# Reading a nanobody interface on a DUF1987 protein

The target is a DUF1987 domain-containing protein from a Bacteroidales bacterium, possibly just one domain of it: MKDLRIEGTKYTPEIIFDCTNKHFSISGNSRPENADAFFKEVFNWFEINGEEVMKLDAVGLIIDLEYFNSSSSKQILNILYKLEYLNPNNTVIKWYYDDEDEEILDAGKEFEEVTSLSFEFHKKR

The starting binder is a nanobody of 114 residues: QVQLVESGGGLVQVGGSLRLSCVVSGSIDYVLILGWYRQAPGKRREMVADIDDSGRTKYAGSVKGRFTISRDNAKKTSYLQMNNVKPEDTGVYYCRLPYEGDYWGQGTQVTVSS

The two are predicted to dock like this:
Amino acid sequence: MKDLRIEGTKYTPEIIFDCTNKHFSISGNSRPENADAFFKEVFNWFEINGEEVMKLDAVGLIIDLEYFNSSSSKQILNILYKLEYLNPNNTVIKWYYDDEDEEILDAGKEFEEVTSLSFEFHKKR
Amino acid sequence: QVQLVESGGGLVQVGGSLRLSCVVSGSIDYVLILGWYRQAPGKRREMVADIDDSGRTKYAGSVKGRFTISRDNAKKTSYLQMNNVKPEDTGVYYCRLPYEGDYWGQGTQVTVSS
């Protein structure tokens, strides 16, 4: 199965899902014109690679977003629910936030509240 | 508003079969995960089976090999095929949608008679 690698743009995040190297990240900015269309590739990746994700002894998903709009927030939460379903016991969400950006931290806390996943909150420098 | 409606419950003899259905309706475009739970008299509600949008399934150990969950994504419908039913399968069966608000159906009674 292939890794997922999407290059970031001014409006869309970089996404790397690499089971071989156990590197999972979503970073940059997320305000695509059509969030369903942009994130479709991510959910297609889960459709193909879900069994490999289920077998991993560790999934550390790095969320390092400077900004995301409400449609992206829904898609990110669905990715978290997907990981919760596939590998709840070995998934840790590594949520990065800037000290000055209370909205990003607050969003992470909200996602922690509505999921059963373990979160780590990492202040950026 | 999201609503879940179960159907197909009723009386079934030990060793028999029964098929439950759950239709999801309302303001929801995509159903990520559909689940079936049950509650026997005097007991806590327990997971029976669930299924994701790709067709991956999980089963409680007590029903594995006897029950099969499936779904029709176009109809936003989940099915629970109950085969070789036992007295301990008696209870109220609930459909669950854990996405966007964690919705539950009203339940459908299944009674296994000897």
């Amino acid at each position: 199965m292939k890794d997922l690698r999407i290059e970031g743009t001014k409006y869309t995040p970089e996404i790397i899902f690499d089971c071989t190297n156990k590197h999972f990240s979503i970073s940059g900015n997320s305000r695509p014109e059509n969030a369903d269309a942009f994130f479709k590739e991510v959910f297609n990746w889960f459709e193909i690679n879900g069994e490999e994700v289920m077998k991993l002894d560790a999934v550390g998903l790095i969320i390092d977003l400077e900004y995301f709009n409400s449609s992206s927030s829904k898609q990110i939460l669905n990715i978290l629910y997907k990981l919760e379903y596939l590998n709840p016991n070995n998934t840790v969400i590594k949520w990065y936030y800037d000290d000055e950006d209370e909205e990003i931290l607050d969003a992470g806390k909200e996602f922690e509240e509505v999921t059963s996943l373990s979160f780590e909150f990492h202040k950026k420098r | 508003q999201v609503q879940l409606v179960e159907s197909g419950g009723g009386l079934v003899q030990v060793g028999g079969s029964l098929r439950l259905s759950c239709v999801v309706s309302g303001s929801i475009d995509y159903v990520l995960i559909l689940g079936w739970y049950r509650q026997a008299p005097g007991k806590r509600r327990e997971m029976v089976a669930d299924i994701d949008d790709s067709g991956r399934t999980k089963y409680a150990g007590s029903v594995k090999g006897r029950f099969t969950i499936s779904r029709d994504n176009a109809k936003k419908t989940s099915y629970l095929q109950m085969n070789n039913v036992k007295p301990e399968d008696t209870g109220v069966y609930y459909c669950r949608l854990p996405y966007e608000g964690d919705y539950w159906g009203q339940g459908t009674q299944v009674t296994v008679s000897s």

The site is mostly helical. One stretch of the target supplies F43, F46, E47, G50, E51 and M54, and another supplies K74, N78, Y81, K82 and Y85. At the start, the binder's CDR1 lies against N78, Y81 and Y85, its CDR2 meets E47, E51, K82 and Y85, and its CDR3 reaches K74 and Y81. Residues are numbered sequentially along each chain, without an antibody numbering scheme.

Every structure and binding effect described here is predicted by computation, not measured. Mutations are always in the binder, and each mutant is compared with its parent, the best design up to that point.

## Position 56 in CDR2 and position 102 in CDR3

R56K is predicted to bind much more weakly than the starting design. The binder's arginine forms a salt bridge with target E51, hydrogen-bonds to the backbone of F46 and E47, and rests on G50, while its own backbone bonds to Y85. With lysine, the complex has no reliable modelled arrangement. Lysine keeps the charge, so the arginine's reach and its broad, hydrogen-bonding guanidinium group probably matter too.

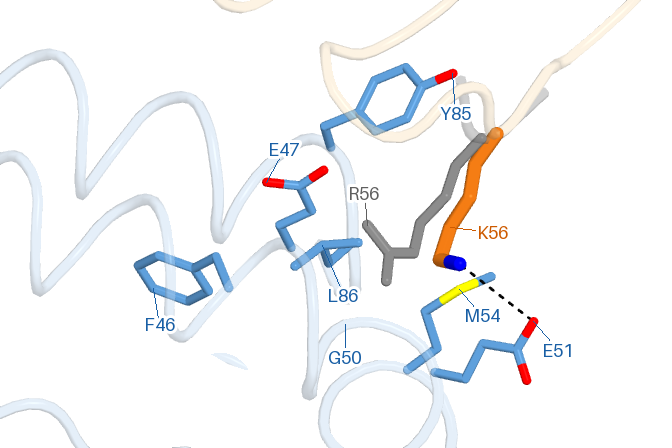
R56K beside target F46, E47, G50, E51 and Y85, with the old side chain in gray, the new one in orange and target residues in blue. The close-ups each come from a single predicted structure, whose polar contacts are dashed; only those that persist from model to model count as bonds in the text.

R56D is expected to reduce affinity sharply, and this mutant cannot be placed on the target with confidence either. Aspartate would remove the like-charge pairing of R56 with target K82, but it is short and brings a negative charge toward E47 and E51, a plausible source of repulsion.

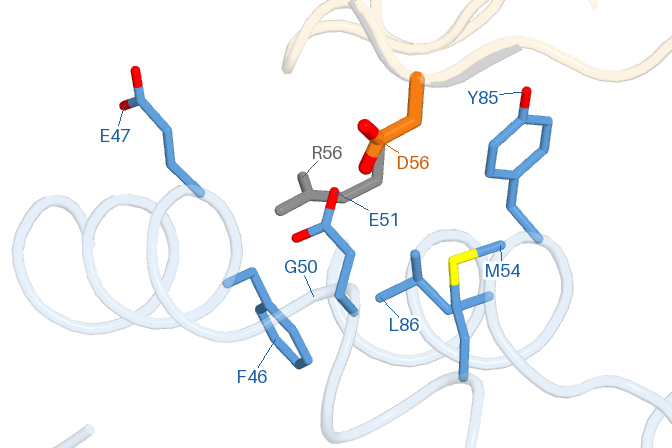
R56D laid onto the parent's pose, near target E47, G50, E51 and Y85.

D102E outperforms the parent by a wide margin in silico. Neither aspartate nor glutamate makes lasting contact with the target here, but the neighboring binder residue G101 gains a backbone hydrogen bond to target Y81. The extra methylene may act indirectly, by changing how CDR3 sits. D102E is carried forward.

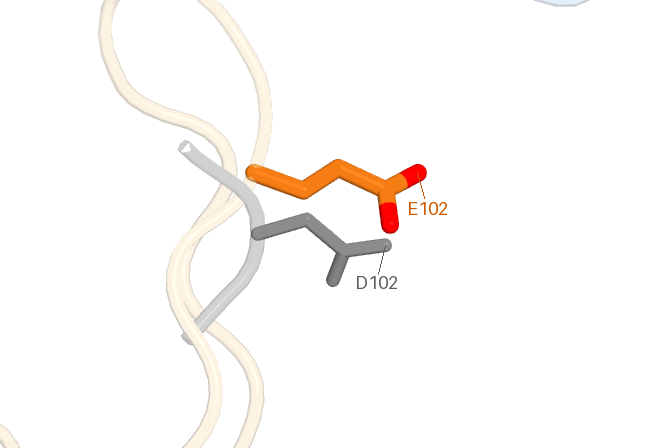
D102E, with no target residue near enough to be drawn.

R56I is expected to be a weaker binder than this new parent. Isoleucine keeps the backbone bond to target Y85 and nestles against G50, M54, Y85 and L86, but gives up the E51 salt bridge and the bond to the E47 backbone. Contacts shift around target Y81 too: binder I33, P98 and G101 lose their hold on it, while Y99 bonds to it and packs against both it and E84. Hydrophobic contact apparently cannot fully replace what arginine provides.

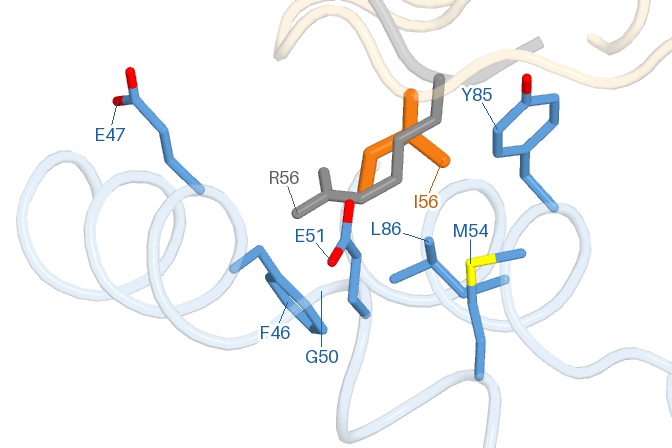
R56I among target E47, G50, E51, M54, Y85 and L86.

## CDR3 and the surface around Y81

Y99T underperforms badly in silico. The parent's tyrosine only grazes target K74 and Y81, and threonine only grazes Y81, but the G101 backbone bond to Y81 disappears. A small, β-branched residue may shape the loop differently, which would make this a matter of conformation more than direct contact.

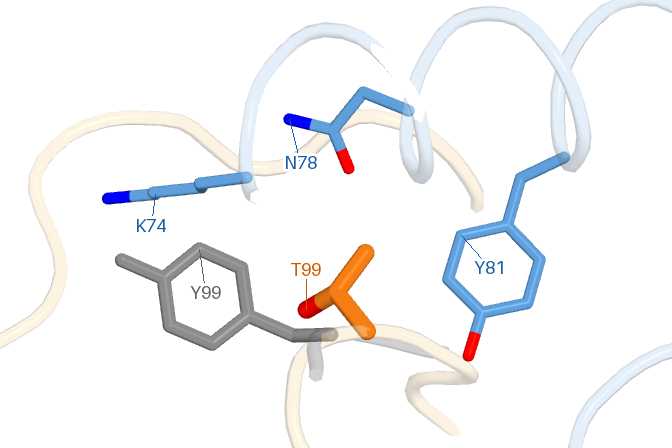
Y99T near target K74, N78 and Y81.

With Y99F, the design is predicted to bind far more weakly. Phenylalanine keeps the ring, drops the hydroxyl, and brushes target N78 and Y81 instead of K74 and Y81. These faint contacts do not explain so large a loss in this parent.

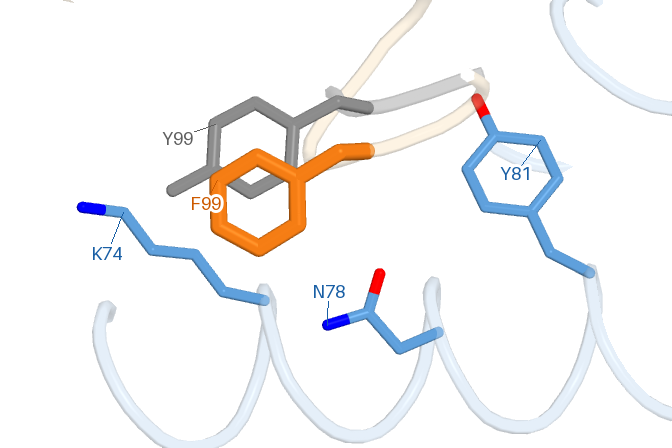
Y99F alongside target K74, N78 and Y81.

P98A is expected to enhance affinity. Alanine lies against target Y81 as proline does, and the new contacts appear next door: binder Y99 settles onto target N78, and the backbone of E100 hydrogen-bonds to N78. E100 also comes close to the like-charged target D36. Removing proline's backbone constraint may let CDR3 fit the helix better. P98A joins D102E in the parent.

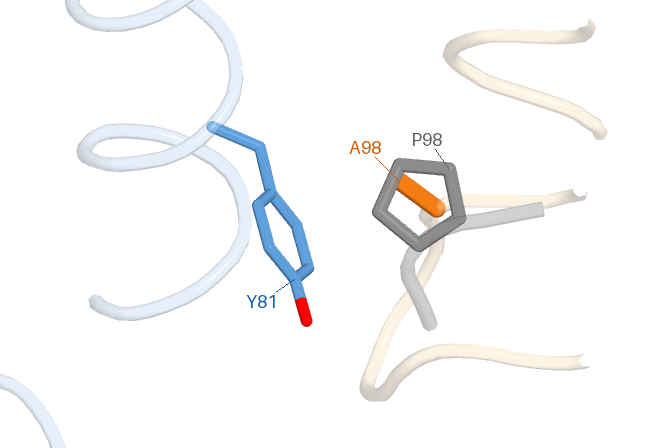
P98A next to target Y81.

The double mutant I33F/A98I is expected to be a much weaker binder. In the parent, I33 in CDR1 packs against target Y81 and Y85, and A98 also touches Y81. The mutant has no dependable predicted placement. Enlarging both side chains could crowd Y81, but neither mutation can be singled out.

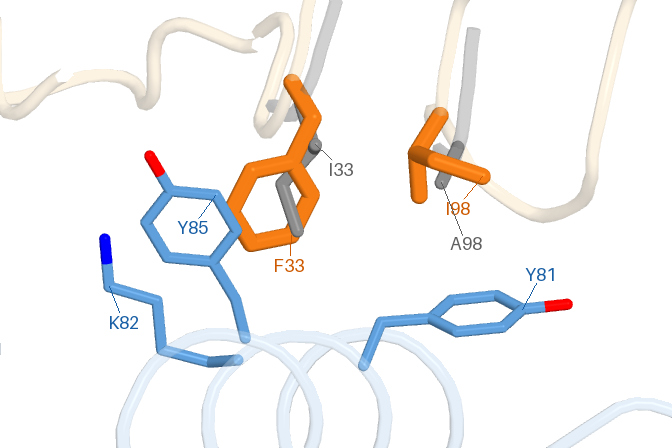
I33F/A98I around target Y81, K82 and Y85.

## Contacts across the three loops

D52K/G101M is predicted to reduce affinity greatly. Binder D52 normally forms a salt bridge with target K82 and lies against Y85, while G101 bonds to Y81 through its backbone. How the mutant would dock is uncertain. Lysine would face another positive charge, and methionine lacks glycine's backbone freedom, so either change could be responsible.

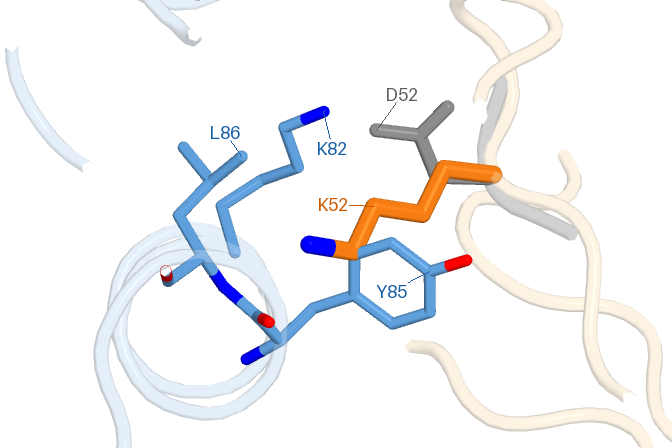
D52K laid onto the parent's pose, near target K82, Y85 and L86.

Y30S leaves predicted affinity about where it was. Neither residue at this CDR1 position touches the target consistently, which probably explains why a whole aromatic ring can go. The parent keeps Y30.

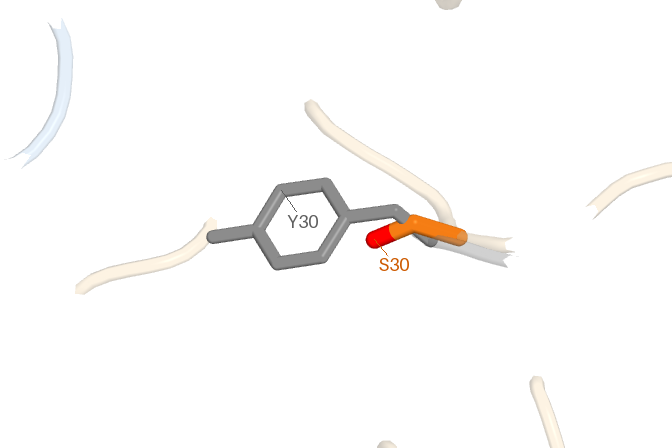
Y30S, with no target residue within drawing range.

A98W performs on a par with the parent in silico. Tryptophan packs against target Y81 just as alanine does. The position evidently has room for a large side chain, but size alone brings no gain, and alanine stays.

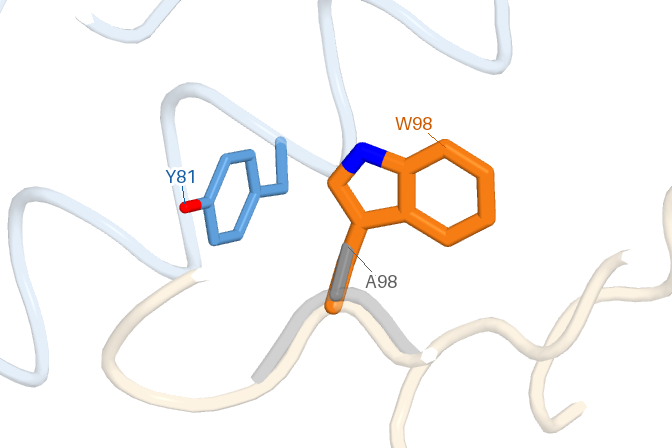
A98W beside target Y81.

D29S/A98L is predicted to bind more tightly. In CDR1, D29 sits close to target D36, and serine removes that meeting of negative charges while making only glancing contact. Leucine maintains the packing against Y81 with more hydrophobic surface than alanine offers. Both changes are chemically reasonable, but their contributions cannot be separated. Both pass into the parent.

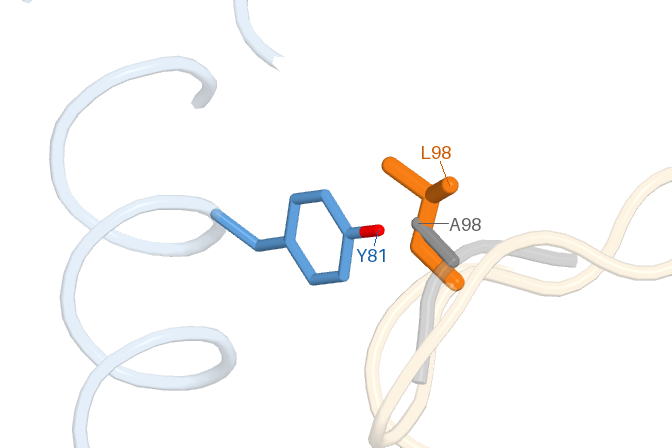
A98L against target Y81.

## The helix bearing N78, K82 and Y85

D53F is expected to be a far weaker binder. Like D52, binder D53 forms a salt bridge with target K82. Phenylalanine cannot do this, and the modelled complex no longer has a well-defined arrangement. Lost charge pairing is a likely cause, perhaps compounded by the bulk of the ring.

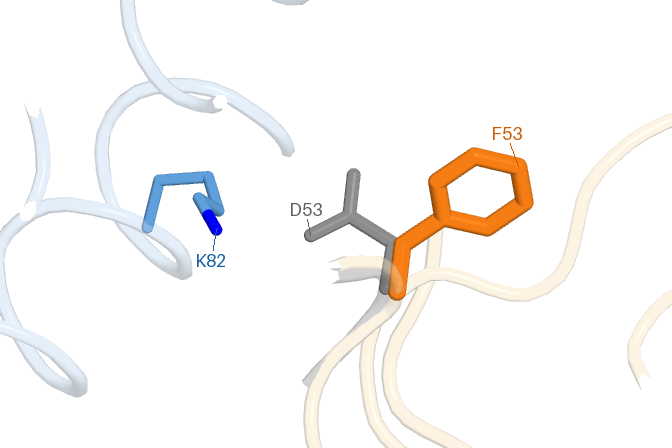
D53F laid onto the parent's pose, next to target K82.

L32F is predicted to bind about as tightly as the parent. This CDR1 leucine packs against target F43, N78, Y81 and K82, and phenylalanine retains all but the Y81 contact. The patch seems to accept either hydrophobic shape, and leucine is retained.

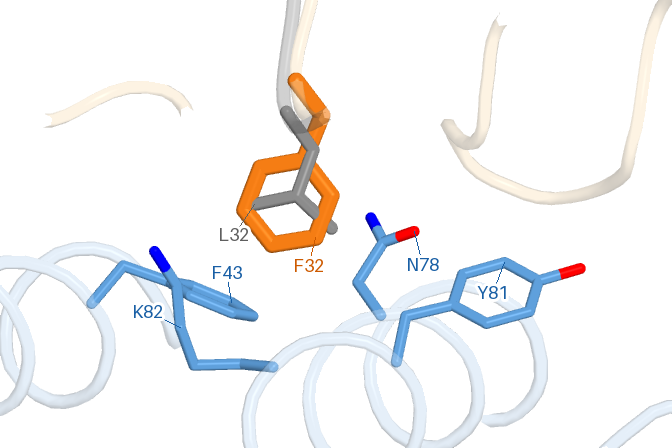
L32F among target F43, N78, Y81 and K82.

Y99F, now made in the parent carrying S29 and L98, has essentially no effect on expected affinity. Both rings rest on target N78, suggesting that the hydroxyl is dispensable in this arrangement. The same mutation underperforms badly in the earlier parent with P98, where the ring makes only faint contact. A mutation's effect can therefore depend on the rest of the design. Y99 stays.

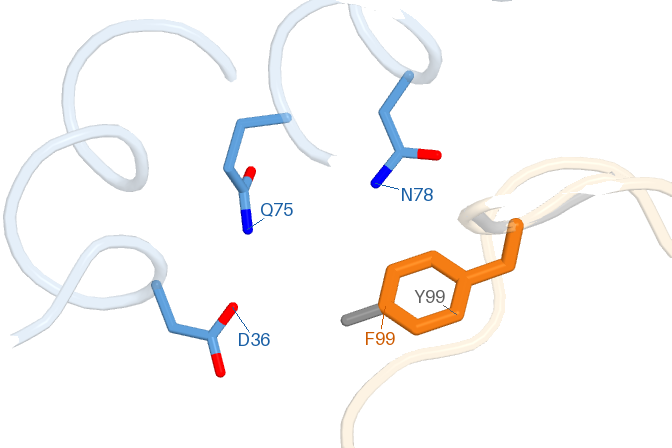
Y99F near target D36, Q75 and N78.

D53Y falls far short of the parent in silico. The salt bridge to target K82 is again impossible, and no trustworthy docking emerges. Tyrosine's hydroxyl does not rescue an aromatic ring here, which supports the inference that this position needs a small, acidic side chain.

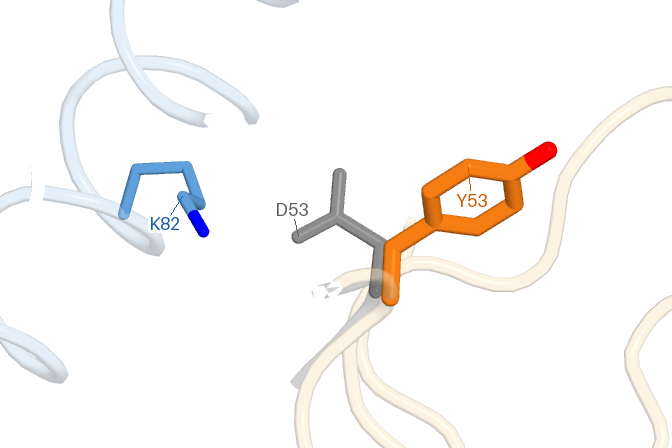
D53Y laid onto the parent's pose, beside target K82.

I51D/L98W is predicted to bind more weakly. Position 51 in CDR2 makes only marginal contact with target Y85 before and after, position 98 still packs against Y81, and binder D50 even gains a hydrogen bond to Y85. The contacts do not account for the loss. Aspartate might disturb the nanobody's own packing, or tryptophan might fit less well than leucine, and this pair cannot distinguish the two.

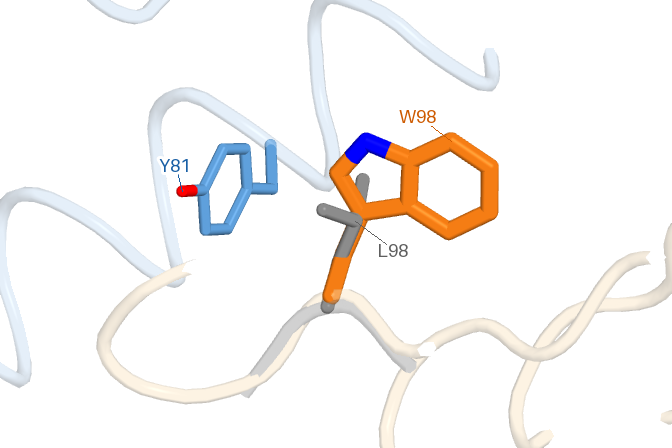
L98W next to target Y81.

D52Q is expected to reduce affinity severely. The parent's aspartate pairs with target K82 and touches Y85, whereas the glutamine mutant finds no convincing position on the target. Glutamine is polar but neutral and longer, so the charge or compactness of aspartate appears important. This also suggests that losing D52 could be enough to explain the D52K/G101M result.

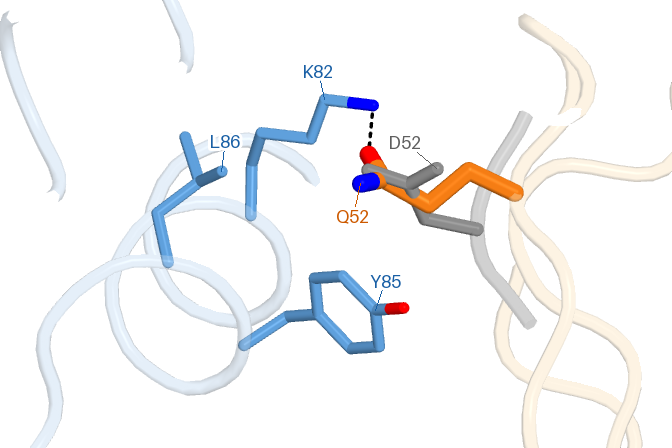
D52Q near target K82, Y85 and L86.

K58E/L98H underperforms heavily in silico. Binder K58 hydrogen-bonds to the backbone of target Y85 and packs against that residue, while L98 lies on Y81. The mutant's binding geometry is unresolved. Glutamate cannot donate lysine's hydrogen bond and may be repelled by target E84, and histidine makes the Y81 contact more polar. Either or both could contribute.

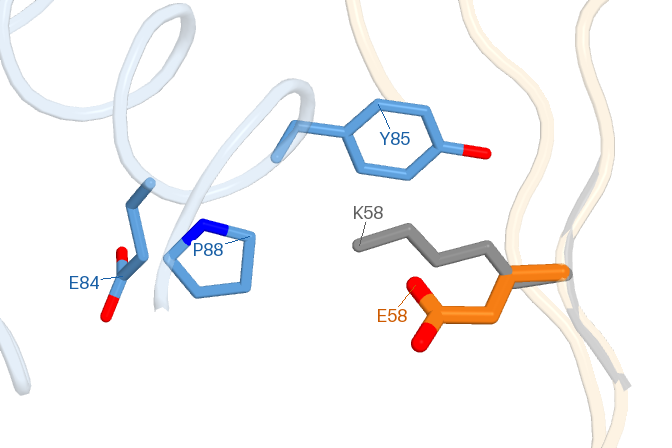
K58E laid onto the parent's pose, near target E84, Y85 and P88.

## The whole interface

The best design overall is D29S/P98L/D102E. It is predicted to bind much more tightly than the starting nanobody, and its interface is modelled with confidence.

Its sequence is: QVQLVESGGGLVQVGGSLRLSCVVSGSISYVLILGWYRQAPGKRREMVADIDDSGRTKYAGSVKGRFTISRDNAKKTSYLQMNNVKPEDTGVYYCRLLYEGEYWGQGTQVTVSS

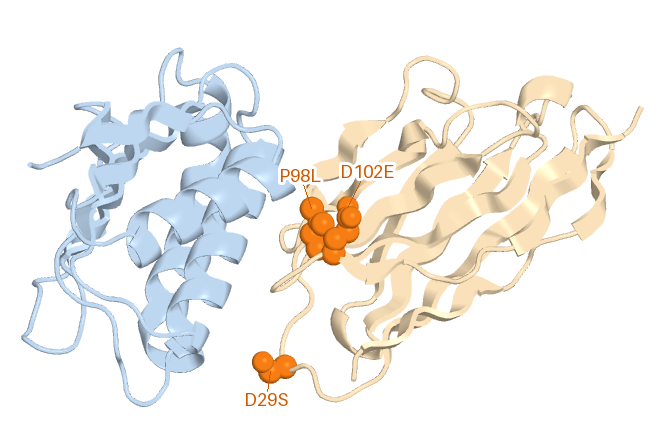
The final complex, with the target in pale blue, the binder in pale orange and the side chains that differ from the start as orange spheres.

The predictions favor a CDR2 that matches the target's charges closely. Aspartates at binder positions 52 and 53 pair with target K82, and arginine at 56 reaches E51 and the E47 backbone. Binder D50 and K58 help hold target Y85, although neither is changed on its own.

Around target N78, Y81 and Y85, the predictions favor hydrophobic packing: leucine or phenylalanine at binder position 32, the original isoleucine at 33, and an aromatic ring at 99. At 98, alanine outperforms proline in silico and tryptophan matches alanine, while leucine belongs to the best design together with S29, which avoids placing an acid beside target D36. Glutamate is favored at 102, apparently for its influence on CDR3, whose backbone bonds to N78 in the final model.

The changes to avoid, on this computed evidence, are neutralizing the acids that face K82, replacing R56 even with lysine, and shrinking position 99 to threonine. Enlarging positions 33 and 98 together is also disfavored, and acids at 51 or 58 are suspect, though each appears only in a double mutant.